The target is Ferredoxin-1.

Target sequence: MAFVVTDNCIKCKYTDCVEVCPVDCFYEGPNFLVIHPDECIDCALCEPECPAQAIFSEDEVPEDMQEFIQLNAELAEVWPNITEKKDPLPDAEDWDGVKGKLQHLER

Starting nanobody (VHH), numbered sequentially along the chain: EVQLVESGGGLVQTGGSLRLSCTASGSISSMAYMGWYRQVPGTQYELVAGITSKGYIYYEDSVKGRFTISRDNAKNTLYLQMNSLKPEDTGMYYCAGIREGEKSFSWGQGTQVTVSS

Modelled complex:
């Protein structure tokens, strides 16, 4: 089992979760983060640290966001590793809580 | 691969205290992460408390203020002080962790904690 980054992270990218990950299994795109499912050790530290509440255990991902499970696995293979916290995106607070942001994902 | 051995479990009444210990093979100071997990058989593991080499400490909401995680590098031991125990804290408690540079999580064998009403 692994943890999965879902919709609310898009355009927010707070990165608080990156700081607490002991195995550095996060990978970053322009406006989103993903977790590498094979590198994740299931420690659960990142879930409570996400200000956008966008991180779920794979088996707890809401039914309307199941596509993020495969998306995390795919993007983790092509996006660069991120190991240190960065500033949130400039408009993170304006986008936090907005639904259906997959259409805004930047690859 | 690190070997982890728990001790300190037992039977205690509601309101009582226990201190769990976890001794590691090799140096505990090289552990990137160590944590305490609990499970009632047939359920998922639940993270109770964790500590990283960077100093981050996590507690599950239900144990905040009652449990304290700590490390003693000189004794090569991770502790979980459990105060004000409740029947809901009953379960098998596991020490788990990962050493810097490793890719797989190591688990202890577990120690039983039973809290009677």
């Amino acid at each position: 089992m692994a943890f999965v980054v879902t919709d609310n992270c898009i355009k927010c990218k707070y990165t608080d979760c990156v700081e607490v990950c002991p195995v550095d299994c996060f990978y970053e795109g322009p406006n989103f983060l993903v977790i590498h499912p094979d590198e994740c050790i299931d420690c659960a530290l990142c879930e409570p640290e996400c200000p956008a509440q966008a991180i779920f255990s794979e088996d707890e991902v809401p039914e309307d966001m199941q596509e993020f499970i495969q998306l995390n696995a795919e993007l983790a293979e092509v996006w660069p590793n991120i190991t240190e916290k960065k500033d949130p995106l400039p408009d993170a607070e304006d986008w936090d809580g907005v639904k259906g942001k997959l259409q805004h994902l930047e690859r | 691969e690190v070997q982890l051995v728990e001790s300190g479990g037992g039977l205690v009444q509601t309101g009582g205290s226990l201190r769990l210990s976890c001794t590691a093979s090799g140096s505990i100071s090289s552990m990137a992460y160590m944590g305490w997990y609990r499970q009632v058989p047939g359920t998922q593991y639940e993270l109770v408390a964790g500590i990283t080499s960077k100093g981050y400490i996590y507690y599950e909401d239900s144990v905040k203020g009652r449990f304290t995680i700590s490390r003693d590098n000189a004794k090569n031991t991770l502790y979980l002080q459990m105060n004000s125990l409740k029947p809901e804290d009953t379960g098998m408690y596991y020490c788990a962790g990962i050493r810097e540079g490793e890719k797989s999580f190591s688990w202890g064998q577990g120690t039983q904690v039973t809290v009677s009403s």

All structures and binding effects described here come from computation, not from measurement.

Round 1 makes the mutation F105I in the nanobody's CDR3. The starting design cannot be placed on the target with confidence, so F105 has no known partner. After F105I, the predicted affinity for the target is much higher. The nanobody now settles into a defined position, with I105 resting against target I41. A compact aliphatic side chain probably fits this nonpolar loop residue better than a rigid ring does. The variant becomes the parent.

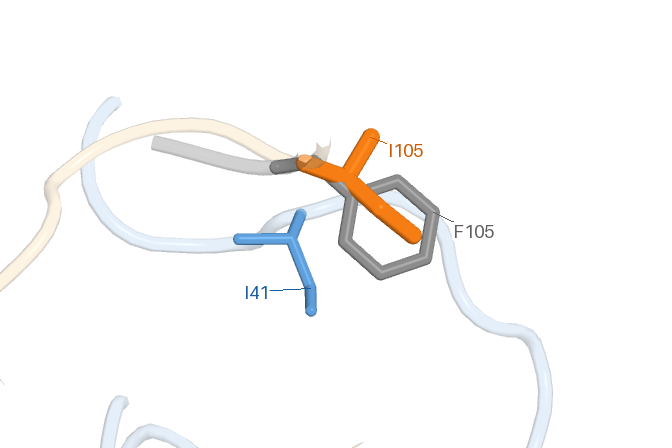
F105I beside target I41, with the old side chain in gray, the new one in orange and target residues in blue. Here and below, any dashes link polar atoms that lie close in one sampled model; the description keeps to bonds found in a majority of the models.

Round 2 combines Y33N, I98R and S104D. In the parent, Y33 in CDR1 lies against target P22, C43 and L45, while in CDR3, I98 touches target V23 and I41 and S104 only grazes I41. Together, the mutations are predicted to weaken binding greatly, and they are dropped. No reliable binding geometry remains. Putting polar and charged groups on a largely nonpolar patch is a plausible cause, though no single mutation can be blamed.

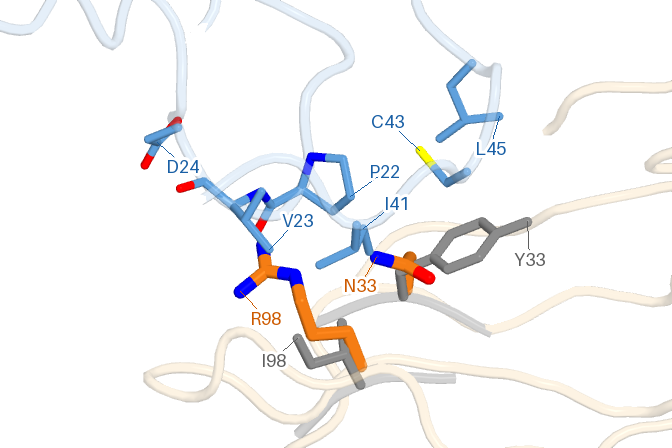
Y33N and I98R, overlaid on the parent's pose, with target P22, V23, D24, I41, C43 and L45.

Round 3 tries I105Y, replacing the isoleucine that meets target I41. In the I105Y variant, modelled recognition of the target is poorer. Y105 still touches I41 and adds a hydrogen bond to its backbone, but in CDR2, Y58 loses its contact with target P48. Making room for the ring may shift the nanobody enough to cost more than the new bond gains. The parent keeps I105.

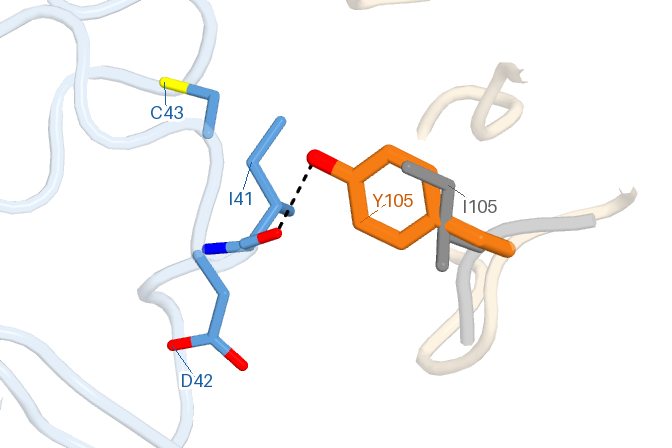
I105Y near target I41, D42 and C43, with the parent overlaid on the variant's pose.

Round 4 tests I105H at the same contact with target I41. Computed binding affinity following I105H turns out much lower, and the mutation is discarded. The model no longer finds a convincing placement. Histidine is both flat and polar, and since phenylalanine and tyrosine also trail isoleucine, this site appears to prefer an aliphatic side chain to a ring.

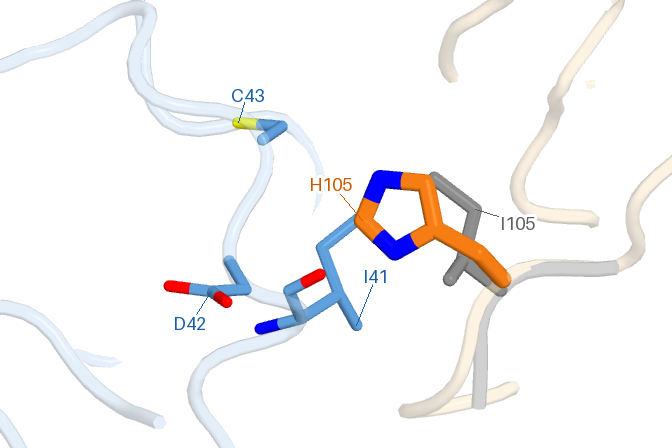
I105H, overlaid on the parent's pose, with target I41, D42 and C43.

Round 5 makes Y33V, changing the CDR1 residue that spans target P22, C43 and L45. After Y33V, the expected affinity is far lower, and the complex has no dependable geometry. Valine is nonpolar but probably too short to cover the same surface, so hydrophobicity alone does not seem to be enough. Y33 stays.

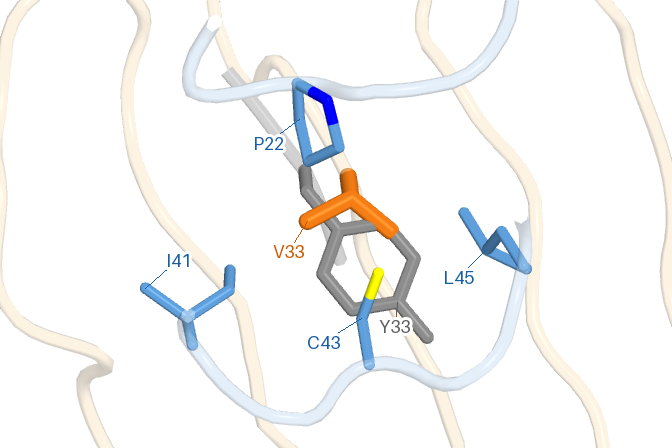
Y33V with target P22, I41, C43 and L45.

Round 6 brings together A32V, Y56F and S104Q. The nanobody's A32 brushes target P22, and its S104 brushes target I41. Y56 in CDR2 leans on target V20 and E49 and forms a hydrogen bond with E49. The combination leaves predicted binding about unchanged, so the parent is retained. V32 still only brushes P22, Q104 has no lasting partner, and F56 touches both V20 and E49 without the hydrogen bond. The ring at 56 may matter more than its hydroxyl, although the other mutations could be masking a loss.

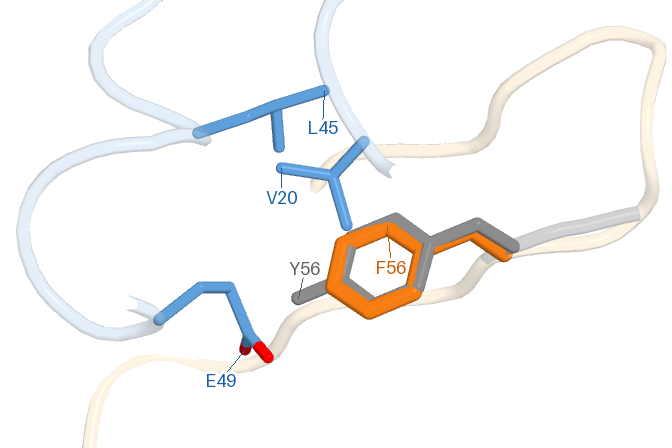
Y56F with target V20, L45 and E49.

Round 7 introduces K54R in CDR2, where the lysine makes only glancing contact with target T83. In the K54R variant, predicted recognition of the target is better. R54 has no consistent partner in this model, so the contacts do not explain the gain. Arginine does preserve a positive charge near an acidic target, but lysine supplied that too. K54R joins F105I in the parent.

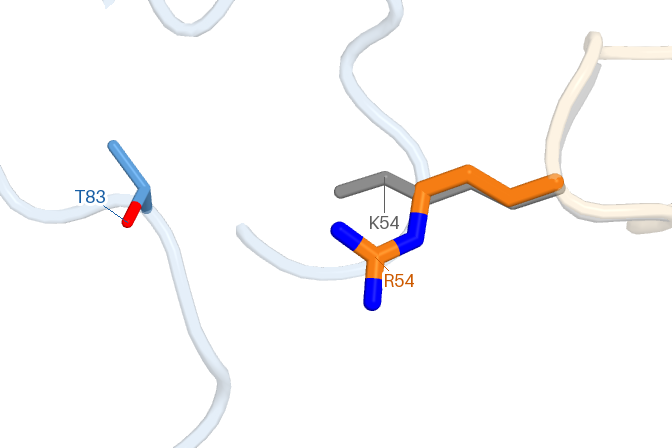
K54R with target T83.

Round 8 combines T52Y, I98Y and I105V. T52 in CDR2 lightly touches target V20, P22 and L45. In CDR3, I98 sits against target V23 and I41, and I105 against I41. Modelled affinity following these mutations turns out far lower, and none is kept. The nanobody can no longer be positioned reliably. Two added rings may crowd the interface while valine withdraws some cover from I41, but their effects cannot be separated.

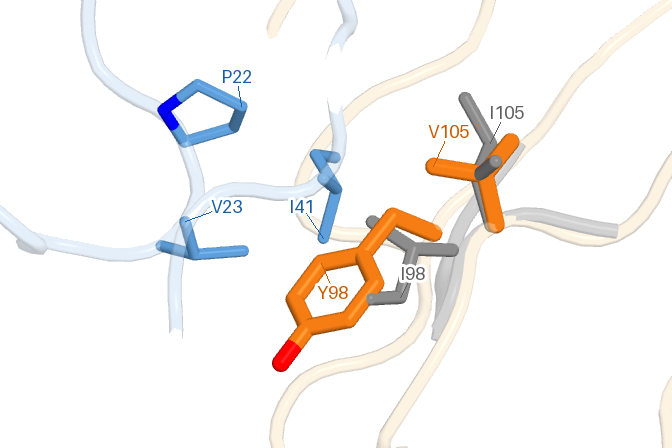
I98Y and I105V, overlaid on the parent's pose, with target P22, V23 and I41.

Round 9 tries S104K, at a CDR3 serine that just reaches target I41. After S104K, the computed affinity is about the same. K104 makes no persistent contact, like the glutamine in round 6, which suggests that this position contributes little to the interface. Extra positive charge brings no evident benefit here, and the parent keeps S104.

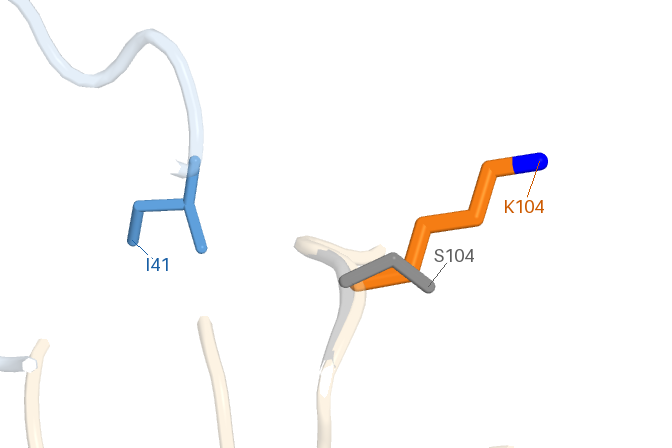
S104K with target I41.

Round 10 makes Y56W. In the current parent, Y56 rests on target V20, L45 and E49 and donates a hydrogen bond to E49. Y56W is predicted to weaken binding to the target. Of those partners, W56 retains only V20. The larger ring system probably cannot sit where the tyrosine does, so more aromatic surface yields less contact. The mutation is not carried forward.

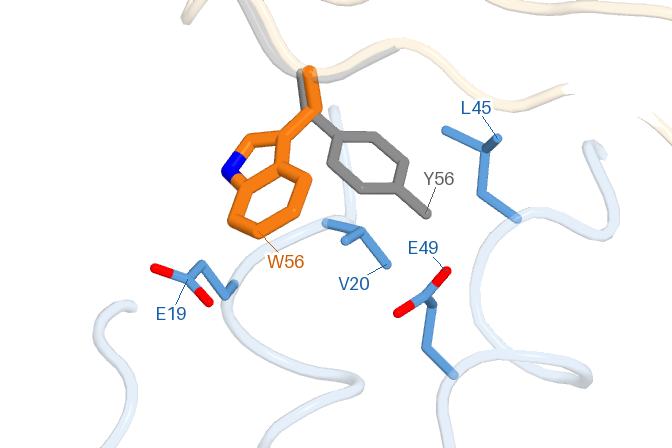
Y56W with target E19, V20, L45 and E49.

Round 11 tests Y33R, replacing the ring that lies on target P22, C43 and L45. In the Y33R variant, expected recognition of the target is much poorer, and no trustworthy complex emerges. Arginine has the reach that valine lacks, but its charged tip likely suits this nonpolar patch badly, however acidic the target is overall. The parent keeps Y33.

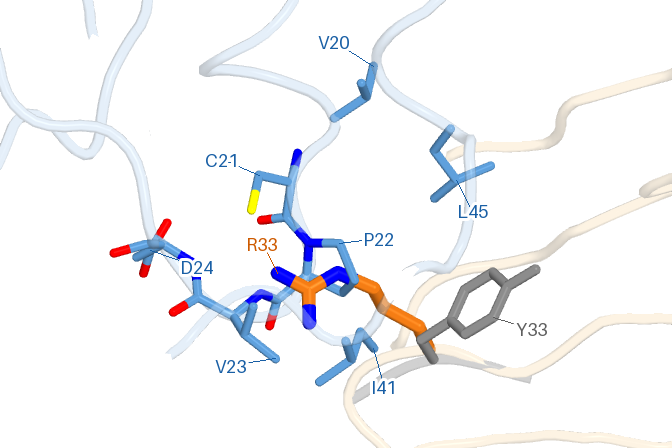
Y33R, overlaid on the parent's pose, with target V20, C21, P22, V23, D24, I41 and L45.

Round 12 introduces Y58S in CDR2, where the tyrosine covers target L45 and P48. Predicted affinity following Y58S turns out lower. S58 only skims those two residues. An aromatic face is a good partner for leucine and for a proline ring, and serine presumably leaves much of that surface exposed. Y58 is retained.

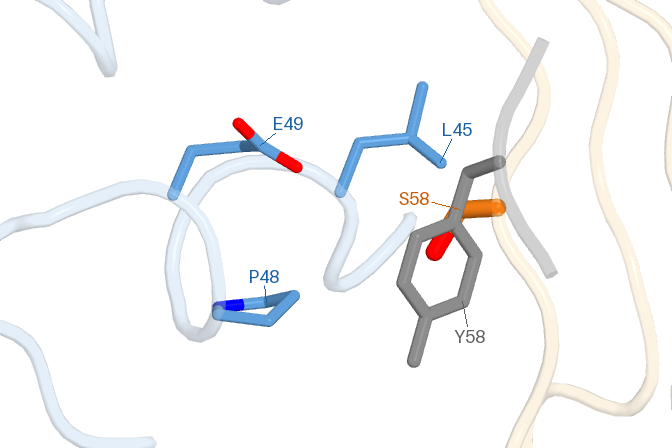
Y58S with target L45, P48 and E49.

Round 13 tries Y56L, at the tyrosine that contacts target V20 and L45 and hydrogen-bonds to target E49. After Y56L, the modelled affinity is much lower, and the parent stands. L56 touches only V20. Tryptophan keeps that same contact at a smaller cost, so the lost partners are not the whole explanation. With phenylalanine tolerated in round 6, the results suggest a preference for an aromatic side chain, ideally a single ring.

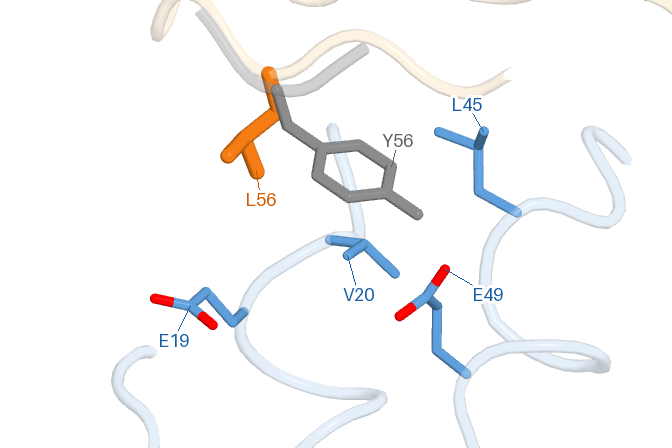
Y56L with target E19, V20, L45 and E49.

Round 14 combines Y58K, K103R and I105V. Y58 lies over target L45 and P48, while in CDR3, K103 grazes target I41 and I105 presses against it. This set is predicted to weaken binding sharply and is set aside. The variant has no well-defined position on the target. Losing the ring at 58 fits the result of round 12, but I105V also appears in the round 8 variant, and neither it nor K103R has been tested alone.

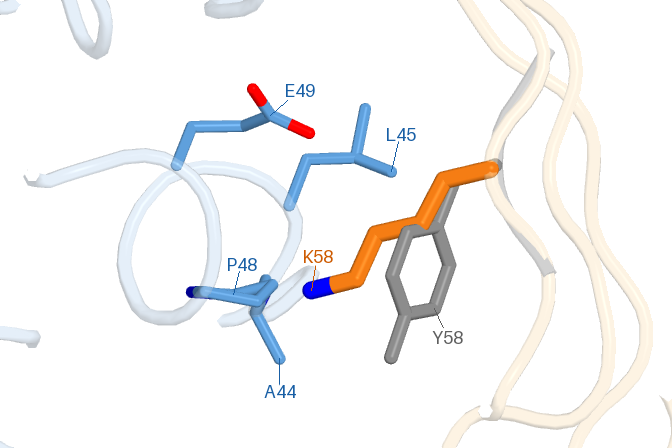
Y58K, overlaid on the parent's pose, with target A44, L45, P48 and E49.

Round 15 makes A32L in CDR1, where the alanine is in marginal contact with target P22. In the A32L variant, computed recognition of the target is better. L32 touches target P22 and V23 only lightly, but the nanobody's R54 gains a hydrogen bond to the backbone of target C21. Leucine reaches farther than alanine or the valine of round 6, and may help indirectly by adjusting how the neighboring loops sit. A32L is added to the parent.

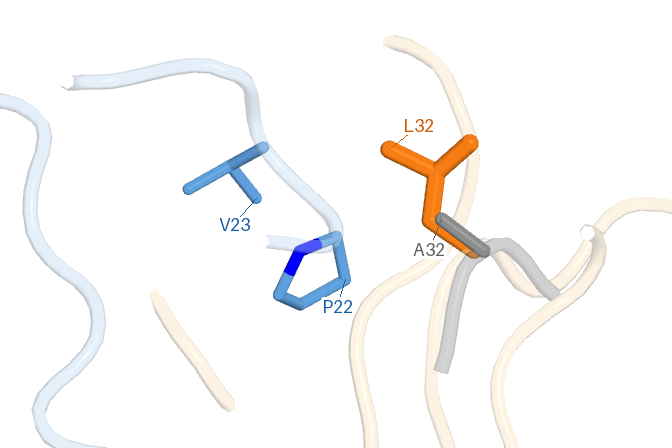
A32L with target P22 and V23.

Round 16 tests Y33F, removing just the hydroxyl from the residue that covers target P22, C43 and L45. Expected affinity following Y33F turns out far lower. F33 keeps all three partners, yet contacts disappear elsewhere: framework L47 leaves target A44, I98 leaves target V23, and R54 loses its bond to the target C21 backbone. The hydroxyl may help set the nanobody's orientation, although no hydrogen bond from Y33 to the target is seen that would account for this. The tyrosine stays.

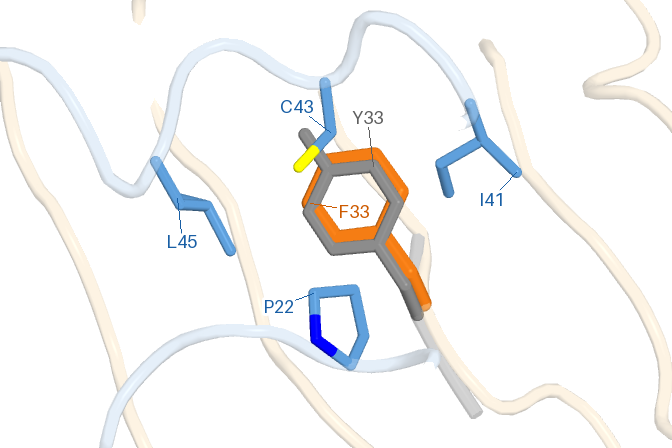
Y33F with target P22, I41, C43 and L45.

Round 17 makes three CDR3 mutations, I98A, K103H and I105L. In the parent, I98 contacts target V23 and I41, K103 makes slight contact with I41, and I105 rests on it. After these mutations, the predicted affinity is higher, and all three enter the parent. A98 gives up V23, but both it and L105 touch I41. H103 forms a hydrogen bond to the backbone of target D38 and lies against target E39. Elsewhere, Y33 extends its contacts to target I41, and T52 settles onto target P22. The smaller residue at 98 may let the loops close in while histidine adds an anchor, but the gain can be assigned only to the set.

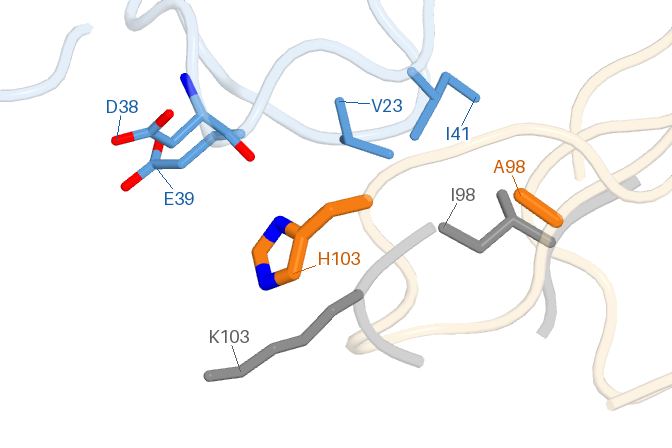
K103H and I98A with target V23, D38, E39 and I41.

Round 18 tries R54I. In this parent, R54 hydrogen-bonds to the backbone of target C21 and forms a salt bridge with target D24. R54I weakens binding to the target in the model. I54 makes neither interaction and merely brushes target E19. The site seems to favor a long, charged hydrogen-bond donor, and arginine's branched tip may serve the two partners better than lysine's single amine. The parent keeps R54.

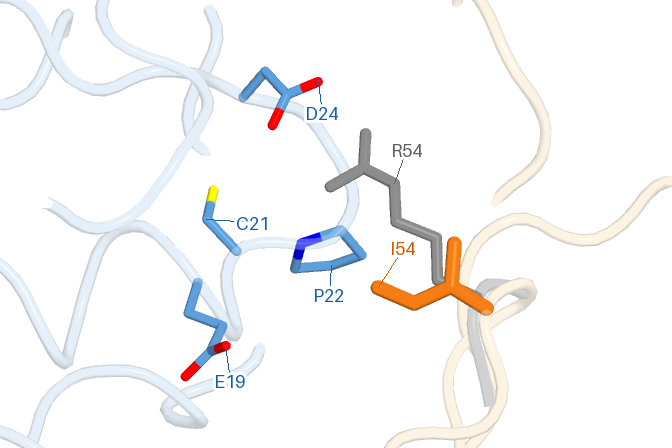
R54I with target E19, C21, P22 and D24.

The best design overall is the round 17 variant, which differs from the start by A32L, K54R, I98A, K103H and F105L. It has a confidently modelled interface and is predicted to bind far better than the starting nanobody.

Final sequence: EVQLVESGGGLVQTGGSLRLSCTASGSISSMLYMGWYRQVPGTQYELVAGITSRGYIYYEDSVKGRFTISRDNAKNTLYLQMNSLKPEDTGMYYCAGAREGEHSLSWGQGTQVTVSS

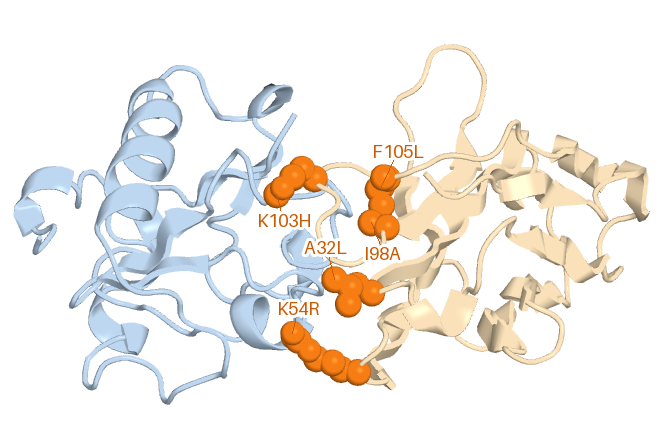
The whole final complex, with the target in pale blue, the nanobody in pale orange and the side chains that differ from the start as orange spheres.

The predictions favor a binder that covers the target's nonpolar patch of V20, P22, I41, C43, L45 and P48 with closely fitted side chains. Three nanobody tyrosines carry much of this surface. Y33 spans target P22, I41, C43 and L45, and no tested replacement matches it, even phenylalanine. Y56 joins target V20 and L45 to a hydrogen bond with E49, and its ring appears to be the main requirement. Y58 provides a broad face for target L45 and P48. Target I41 is best met by isoleucine or leucine at nanobody position 105, the latter alongside alanine at 98. Leucine is favored at nanobody position 32, despite its light contact.

Around that patch, the models favor polar groups with specific partners. Nanobody R54 engages the target's C21 backbone and D24, and H103 reaches the D38 backbone and E39. The framework also takes part, although no round tests it: Y37 hydrogen-bonds to the target's C43 backbone, Q44 hydrogen-bonds to target E60, and L47 lies on target A44 and L45.

The changes to avoid, on these predictions, are rings at nanobody position 105, substitutions at 33, leucine or tryptophan at 56, a small polar residue at 58 and a nonpolar one at 54. Bulky residues at 52 and 98 and valine at 105 are suspect, but only from combined mutations. Although the target is acidic, the predictions favor positive charge where it can meet a partner, as at 54, and show no benefit from adding it at 104 or over the nonpolar patch.